The starting design is a 112-residue nanobody set against a dinitrogenase iron-molybdenum cofactor biosynthesis domain-containing protein from Shuttleworthia.

Target: MPDRRIPMGLNYVAVTYDAGKPIPRFEKASYFNIYYVKAGKYSHGQMLSTLDIPADQLVDQLTAMRIKRVIARDFAPKSMALLRKAGIEFYGFSGGTDAAIAAYTRGELSPL

Starting binder: EVQLVESGGGLVQAGGSLRLSCVASGIIIEDEVLAWYRQPPGNERDWVATISDVKIVYADSVKGRFTVSRDNAKNTLYLQMNSLEPEDTATYYCWDFPENIWGQGTLVTVSS

Folding the sequences together gives this model.
């Protein structure tokens, strides 16, 4: 069971998701998959609909949820500015959602 | 164990107001990440608002009309809905992010 009281959401990672496809661009995702990450392991917590939500609201929602890390295929410049301002680290990845979070947990991704 | 119970739904005329309640047990809502979602008839659940100790964030479609609050003594989350429109017709759910628990929902019908 995830630790509900982790300050600032340090162990949660959001990954963009479109079913049956590689992870999409931050602004084009239909969903976020939310993963809990600890000690080099991960578990899927849940999936959130993000369809038709503007980038600034996506960033605000991540902030309210205390999520500090997001992985997507790539990011538009405005989204990167919003994420930096919010103190959210962001990572690019080409591949599926499981591959993205696995690469993250192994320390193979560098923040953009 | 963890339970969320929504109430306060009903039939209301356009322009009217309603206050929904979500009573929590098994968690303490004070610093919890909680959200309201709604499911219009025949549609997927849409995000309405998220509240945490960091901030409260609203979907554009409800900003200025809906207000989220909580009463820590009653362990209850509220959604005050003003200036209701027929498009607000939906089953409203509260959701606890860390436990991934949904309430059973309360139906709001807004007539012209």
């Amino acid at each position: 069971m995830p630790d509900r009281r982790i300050p600032m959401g340090l162990n949660y990672v959001a990954v963009t998701y479109d079913a049956g496809k590689p992870i999409p661009r931050f602004e084009k995702a239909s969903y976020f998959n939310i993963y809990y990450v600890k000690a080099g392991k991960y578990s899927h917590g849940q999936m959130l609909s993000t369809l038709d939500i503007p980038a600034d609201q996506l960033v605000d929602q991540l902030t309210a949820m205390r999520i500090k890390r997001v992985i997507a295929r790539d990011f538009a410049p405005k989204s990167m500015a919003l994420l930096r301002k919010a103190g959210i680290e962001f990572y690019g990845f080409s591949g599926g959602t499981d591959a993205a979070i696995a690469a993250y947990t192994r320390g193979e991704l560098s923040p953009l | 164990e963890v339970q969320l119970v929504e109430s306060g739904g009903g039939l209301v005329q356009a322009g009217g107001s309603l206050r929904l309640s979500c009573v929590a047990s098994g968690i303490i809502i004070e610093d919890e990440v909680l959200a309201w979602y709604r499911q219009p008839p025949g549609n997927e659940r849409d995000w309405v608002a998220t509240i945490s100790d960091v901030k409260i964030v609203y979907a554009d479609s409800v900003k200025g009309r809906f207000t989220v609050s909580r009463d820590n003594a009653k362990n209850t989350l509220y959604l005050q809905m003003n200036s209701l429109e027929p498009e607000d017709t939906a089953t409203y759910y509260c959701w606890d992010f860390p436990e991934n628990i949904w309430g059973q929902g309360t139906l709001v019908t807004v007539s012209s």

All structures and binding effects here are computed, not measured. Numbering is sequential along each chain, with no antibody scheme.

The binder's CDR3 lays Trp95 and Phe97 over a largely hydrophobic patch around target Met65. In CDR2, Asp53 and Lys55 form salt bridges to target Arg66 and Asp60, while CDR1 reaches target Arg4, Met65 and Arg66. Each variant is built on and compared with the template, the best design so far.

## Position 95

Q: With Trp95Ile, would the binder hold the target more firmly?

A: No, far less firmly by prediction. The tryptophan rests against target Gln46, Leu48 and Met65, and with isoleucine the binder cannot be placed reliably. The smaller side chain probably cannot span that surface.

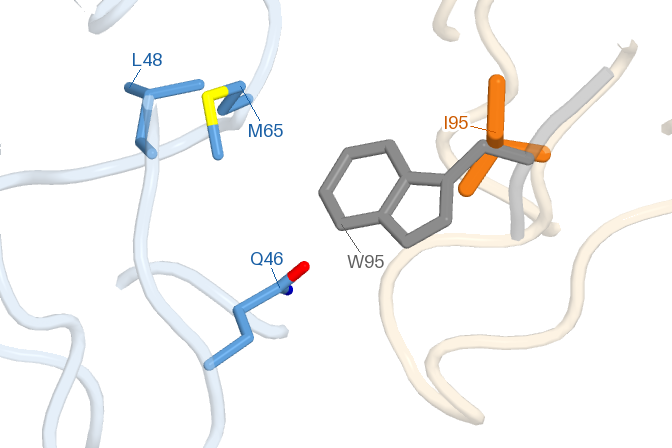
Trp95Ile, with the old side chain gray, the new one orange, and target Gln46, Leu48 and Met65 blue. Each close-up shows one of several predicted models, with close polar atoms joined by dashes; the discussion ignores those that don't recur across predictions.

## Positions 31 and 59

Q: Is Asp31Asn with Ala59Pro better than the template, worse, or the same?

A: Better in predicted binding, so this becomes the template. Residue 31 trades a backbone hydrogen bond to target Arg66 for a brush with Arg5, and residue 59 still grazes target Gln57. Elsewhere, binder Tyr37 and Phe97 gain hydrogen bonds to target Gln61 and Gln46. A subtle resettling may explain the gain, but neither edit can be credited alone.

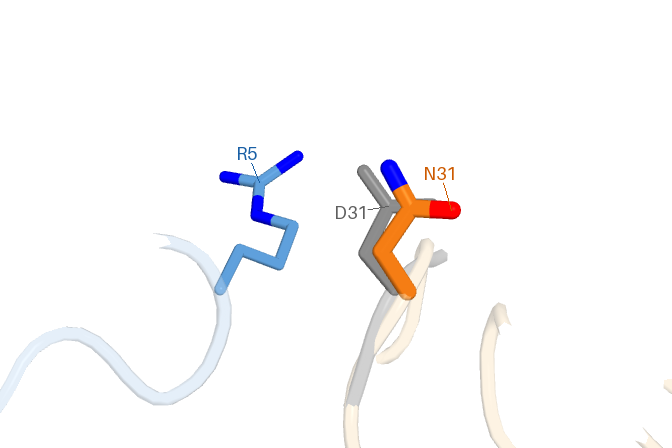
Asp31Asn beside target Arg5.

## Position 100

Q: Does Asn100Lys tighten the hold?

A: Seemingly not; the predicted grip loosens greatly. The asparagine lies against target Gln46, and the lysine variant finds no dependable placement. A longer, charged side chain may fit poorly here.

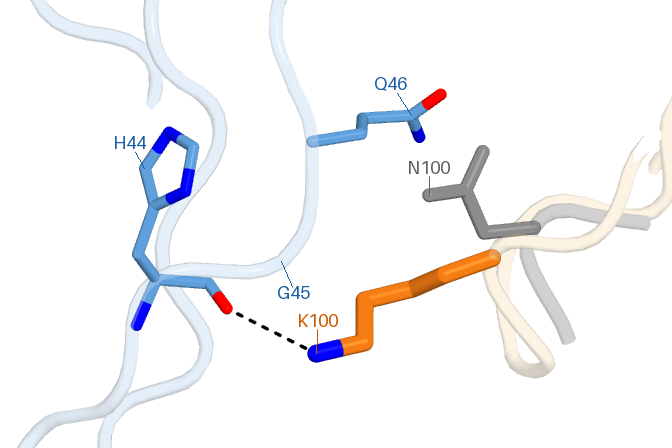
Asn100Lys with target His44, Gly45 and Gln46.

## Positions 50 and 97

Q: What's the verdict on Thr50Ser with Phe97Ala?

A: Unfavourable, with much weaker predicted binding. Thr50 meets target Ala64, while Phe97 nestles among target Tyr12, Ile34, Gln46, Met65 and Ile67. No convincing complex emerges once both shrink. Losing the ring is a plausible cause, though the edits are not separated.

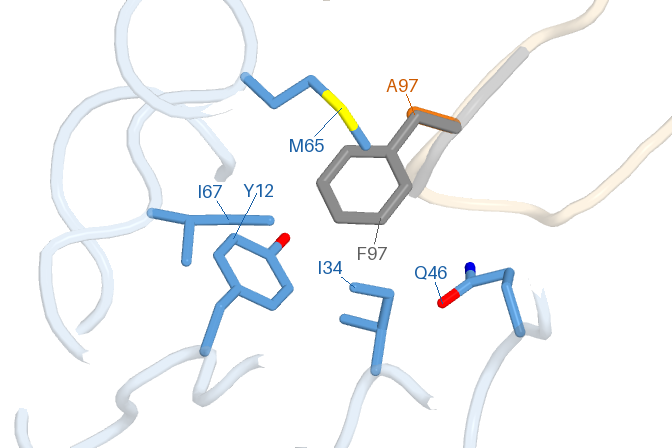
Phe97Ala laid onto the template's pose, among target Tyr12, Ile34, Met65 and Ile67.

## Positions 32 and 98

Q: Would Glu32His with Pro98Glu give a firmer hold?

A: No, a weaker one is predicted. Both original residues only skim the target, as does His32. Glu98 gains a salt bridge to target Arg66, but binder Tyr37 and Thr50 lose their contacts with target Gln61 and Ala64, which may outweigh it.

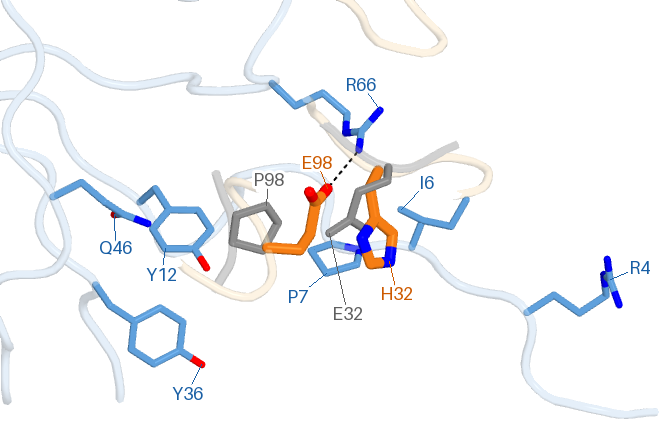
Pro98Glu and Glu32His near target Arg4, Tyr12, Gln46 and Arg66.

## Positions 53 and 57

Q: How does Asp53Glu with Val57Asn compare with the template?

A: Far worse, as modelled. Asp53 pairs with target Arg66, and Val57 leans on target Asp60 and Ala64. The variant's position is unresolved, so the longer acid, the more polar residue 57, or both could be responsible.

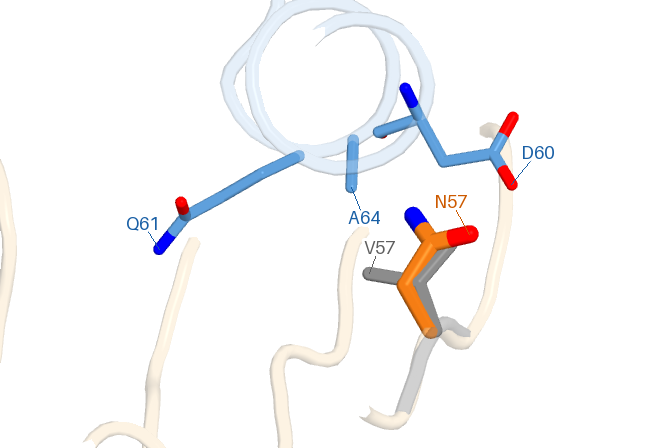
Val57Asn laid onto the template's pose, with target Asp60, Gln61 and Ala64.

## Position 53

Q: Does the Asp53Leu variant hold on more tightly?

A: Seemingly not; its computed grip is far looser. Leucine resembles aspartate in shape but cannot form the salt bridge to target Arg66, which probably explains why no trustworthy arrangement appears.

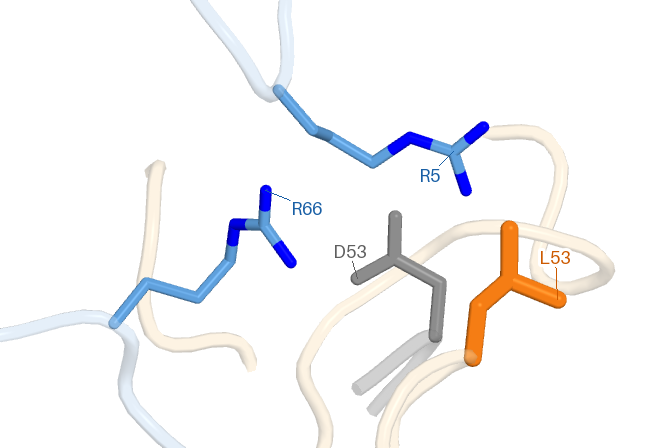
Asp53Leu near target Arg5 and Arg66.

## Position 32

Q: What's the verdict on Glu32Asp?

A: Unfavourable, with weaker binding expected. Glutamate hardly reaches target Arg4, whereas aspartate forms a salt bridge with it, and binder Trp47 picks up target Ile53. These gains do not explain the decline.

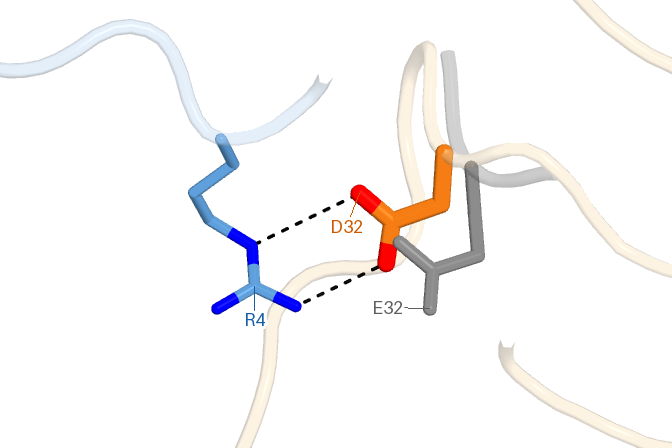
Glu32Asp beside target Arg4.

## Position 98

Q: With Pro98Trp, would the binder hold more firmly?

A: No, about as firmly as before by prediction, so the template stays. Tryptophan settles against target Tyr12, which proline only brushes. However, binder Thr50 and Val57 lose target Ala64, and Thr50 replaces Tyr37 in bonding to target Gln61. Gains and losses seem to cancel.

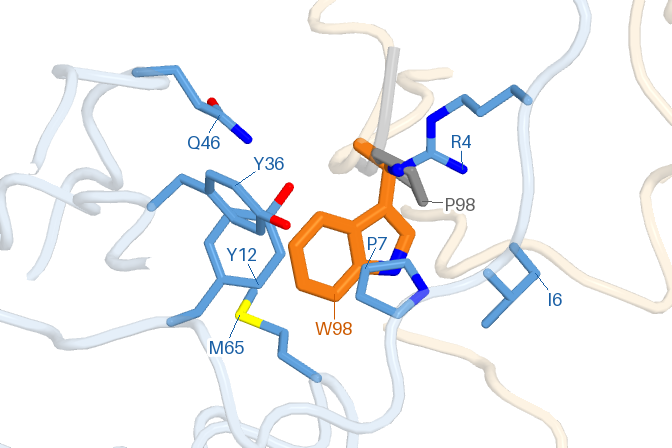
Pro98Trp near target Arg4, Tyr12, Tyr36 and Gln46.

## Positions 55 and 97

Q: Is Lys55Trp with Phe97Ser better, worse, or the same?

A: Much worse in the prediction. The edits remove both the charge that pairs with target Asp60 and the ring that sits beside target Tyr12 and Met65. No clear binding mode remains, and either loss could matter.

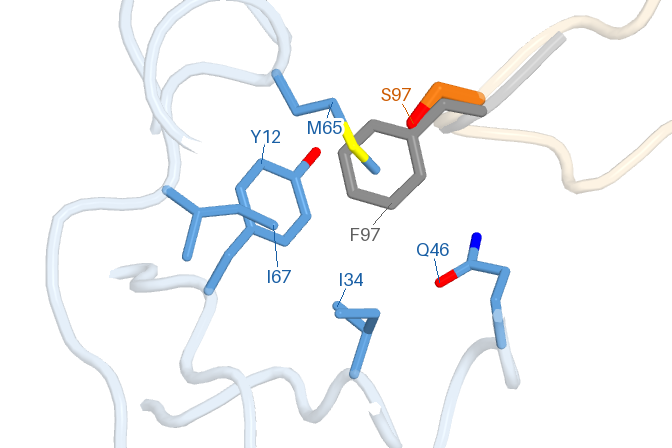
Phe97Ser laid onto the template's pose, among target Tyr12, Ile34, Met65 and Ile67.

## Positions 55 and 59

Q: Does Lys55Asn with Pro59Tyr tighten the hold?

A: Seemingly not; the modelled grip loosens sharply. Asn55 keeps target Ala64 but gives up Thr63 and the Asp60 salt bridge. Tyr59 reaches target Ile53, while binder Tyr37 loses its bond to target Gln61. The missing charge pair is a likely contributor, though it is not tested alone.

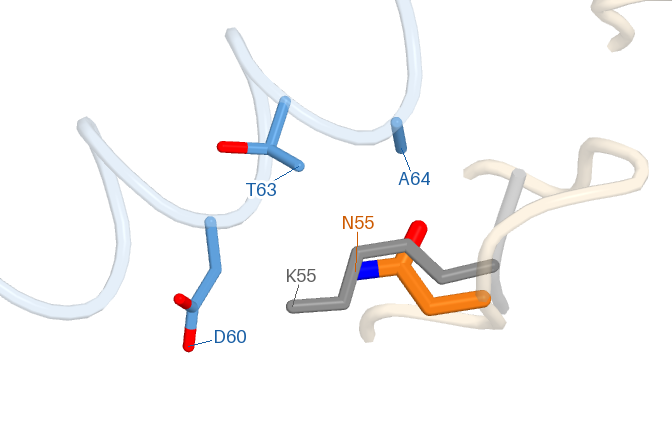
Lys55Asn with target Asp60, Thr63 and Ala64.

## Position 50

Q: What's the verdict on Thr50Leu?

A: Favourable: predicted binding improves, and the template takes the edit. Threonine meets target Ala64, whereas leucine reaches Leu48, Gln61 and Met65, so a longer nonpolar side chain appears to suit this patch. The binder also shifts. Its Asn31 backbone now bonds to target Arg66, and its Tyr37 switches from target Gln61 to the Met47 backbone, while its Trp95 leaves target Leu48.

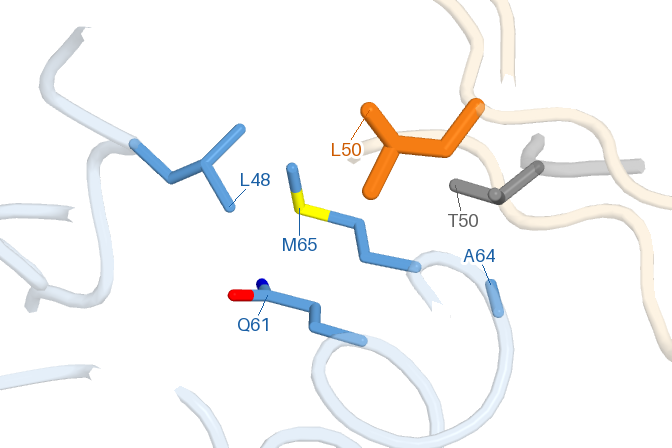
Thr50Leu among target Leu48, Gln61, Ala64 and Met65.

## Position 97

Q: Would Phe97Val give a firmer hold?

A: No, a far weaker one is computed. Valine keeps target Tyr12 and Met65 but loses Ile34, Tyr36 and Ile67, and its backbone hydrogen bond moves from Tyr36 to Tyr12. Being hydrophobic is apparently not enough without reach.

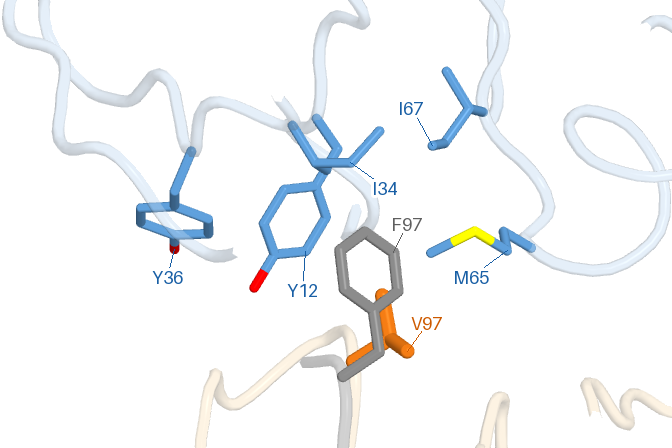
Phe97Val among target Tyr12, Ile34, Tyr36, Met65 and Ile67.

## Position 53 again

Q: Is Asp53Arg better than the template, worse, or the same?

A: Far worse by prediction. The acid paired with target Arg66 becomes another positive charge, and the binder has no well-defined placement. As with leucine, the salt bridge is forfeited, and repulsion may add to the cost.

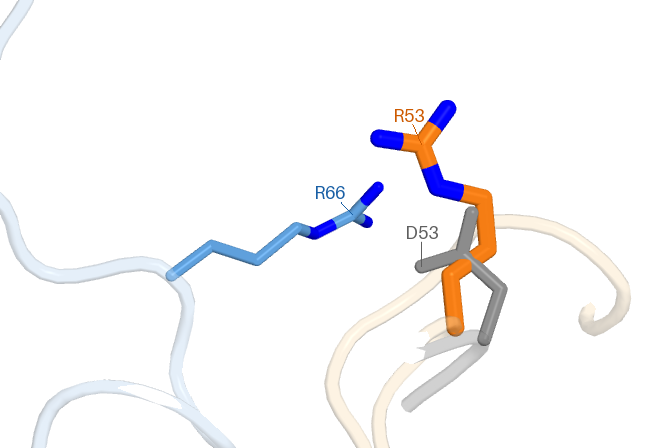
Asp53Arg laid onto the template's pose, beside target Arg66.

## Positions 50 and 52

Q: Does Leu50Glu with Ser52Asp hold on more tightly?

A: Seemingly not; the expected grip is much looser. Leu50 covers target Leu48 and Met65, and Ser52 hydrogen-bonds to the backbone of target Ala64. The variant yields no reliable complex, perhaps because burying acids here costs them their water without supplying a partner.

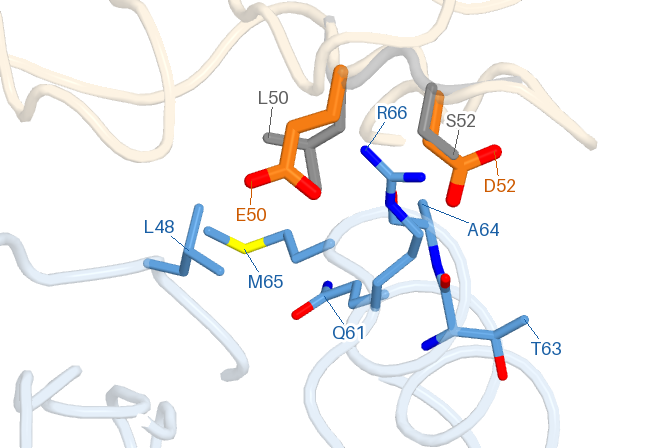
Leu50Glu and Ser52Asp laid onto the template's pose, near target Leu48, Gln61, Ala64 and Met65.

## Position 52

Q: What's the verdict on Ser52Pro?

A: Unfavourable, with far weaker modelled binding. Proline lacks serine's hydrogen-bond donors for the backbone of target Ala64, and it may also distort CDR2. The structure is too uncertain to tell these causes apart.

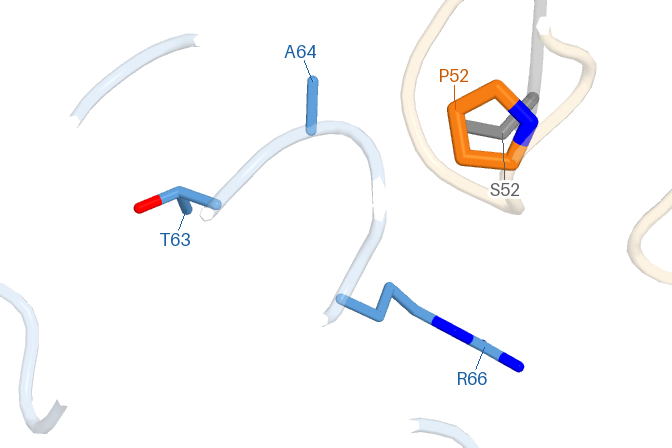
Ser52Pro with target Thr63, Ala64 and Arg66.

## Positions 31 and 32

Q: With Asn31Asp and Glu32Leu, would the binder hold more firmly?

A: No, less firmly as computed. Residue 31 exchanges its backbone bond to target Arg66 for contact with Arg5, and residue 32, already marginal, has no lasting partner. Binder Asp53 gains a salt bridge to target Arg5, but Leu50 loses target Gln61. The trade appears not to pay.

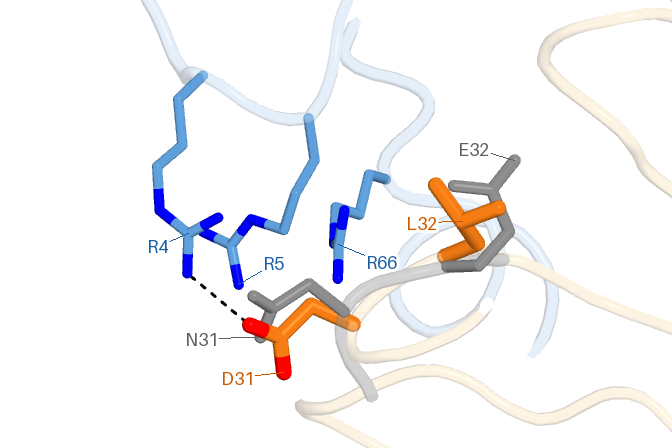
Asn31Asp and Glu32Leu near target Arg4, Arg5 and Arg66.

## Positions 31 and 97

Q: How does Asn31Lys with Phe97Met compare with the template?

A: Better in predicted binding, and both edits are kept. Lys31 preserves the backbone bond to target Arg66. Met97 retains target Tyr12, Met65 and Ile67 and the backbone bond to Tyr36, though it no longer presses against Ile34 or Tyr36. Its length may let it serve where valine cannot. Still, the contacts do not explain the improvement, and neither edit is isolated.

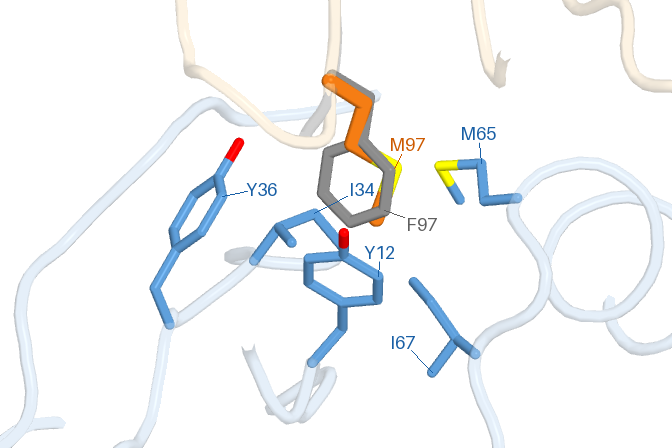
Phe97Met among target Tyr12, Ile34, Tyr36, Met65 and Ile67.

## Position 33

Q: Does Val33Glu tighten the hold?

A: Seemingly not; the predicted grip weakens greatly. Valine sits against target Met65 and Arg66, and the glutamate variant cannot be positioned with assurance. Despite the nearby arginine, burying a charge against methionine is probably costly.

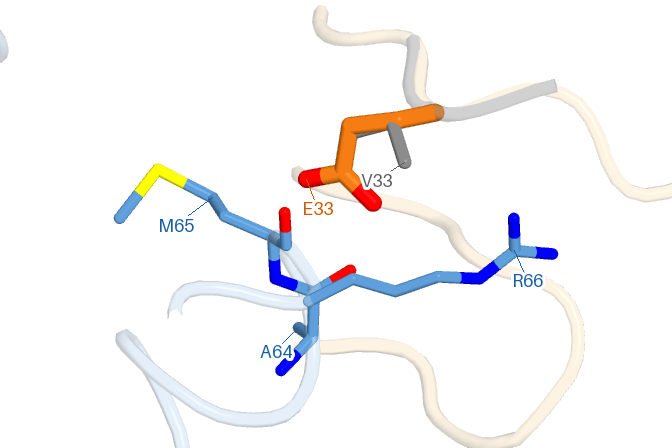
Val33Glu laid onto the template's pose, with target Ala64, Met65 and Arg66.

## What this target wants

The best design carries Asp31Lys, Thr50Leu, Ala59Pro and Phe97Met. It is predicted to bind far better than the start, and its interface is modelled with confidence.

Final binder: EVQLVESGGGLVQAGGSLRLSCVASGIIIEKEVLAWYRQPPGNERDWVALISDVKIVYPDSVKGRFTVSRDNAKNTLYLQMNSLEPEDTATYYCWDMPENIWGQGTLVTVSS

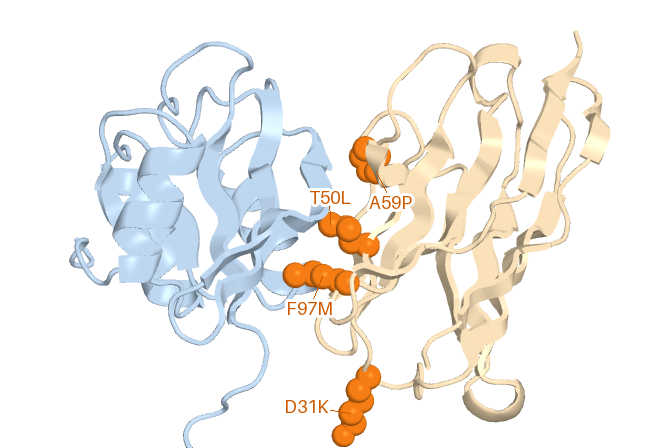
The final complex, with the target pale blue, the binder pale orange, and side chains that differ from the start as orange spheres.

The predictions favor nonpolar cover around target Met65: valine at binder position 33, leucine at 50, and a long hydrophobic side chain, methionine or phenylalanine, at 97. Beside these, they favor keeping Trp95 and Asn100 against target Gln46. Binder framework residues Tyr37, Asp46 and Trp47 also bond to the target strand from Met47 to Ser49, though no edit tests them.

In CDR2, the predictions favor matched polar partners: Ser52 for the backbone of target Ala64, Asp53 for target Arg66, and probably Lys55 for target Asp60.

They argue against shrinking 95 or 97, placing acids at 33 or in the 50 and 52 pair, putting proline at 52 or lysine at 100, and removing or reversing the charge at 53. New salt bridges to the target's arginines are no shortcut, since every variant that gains one is predicted to bind less well.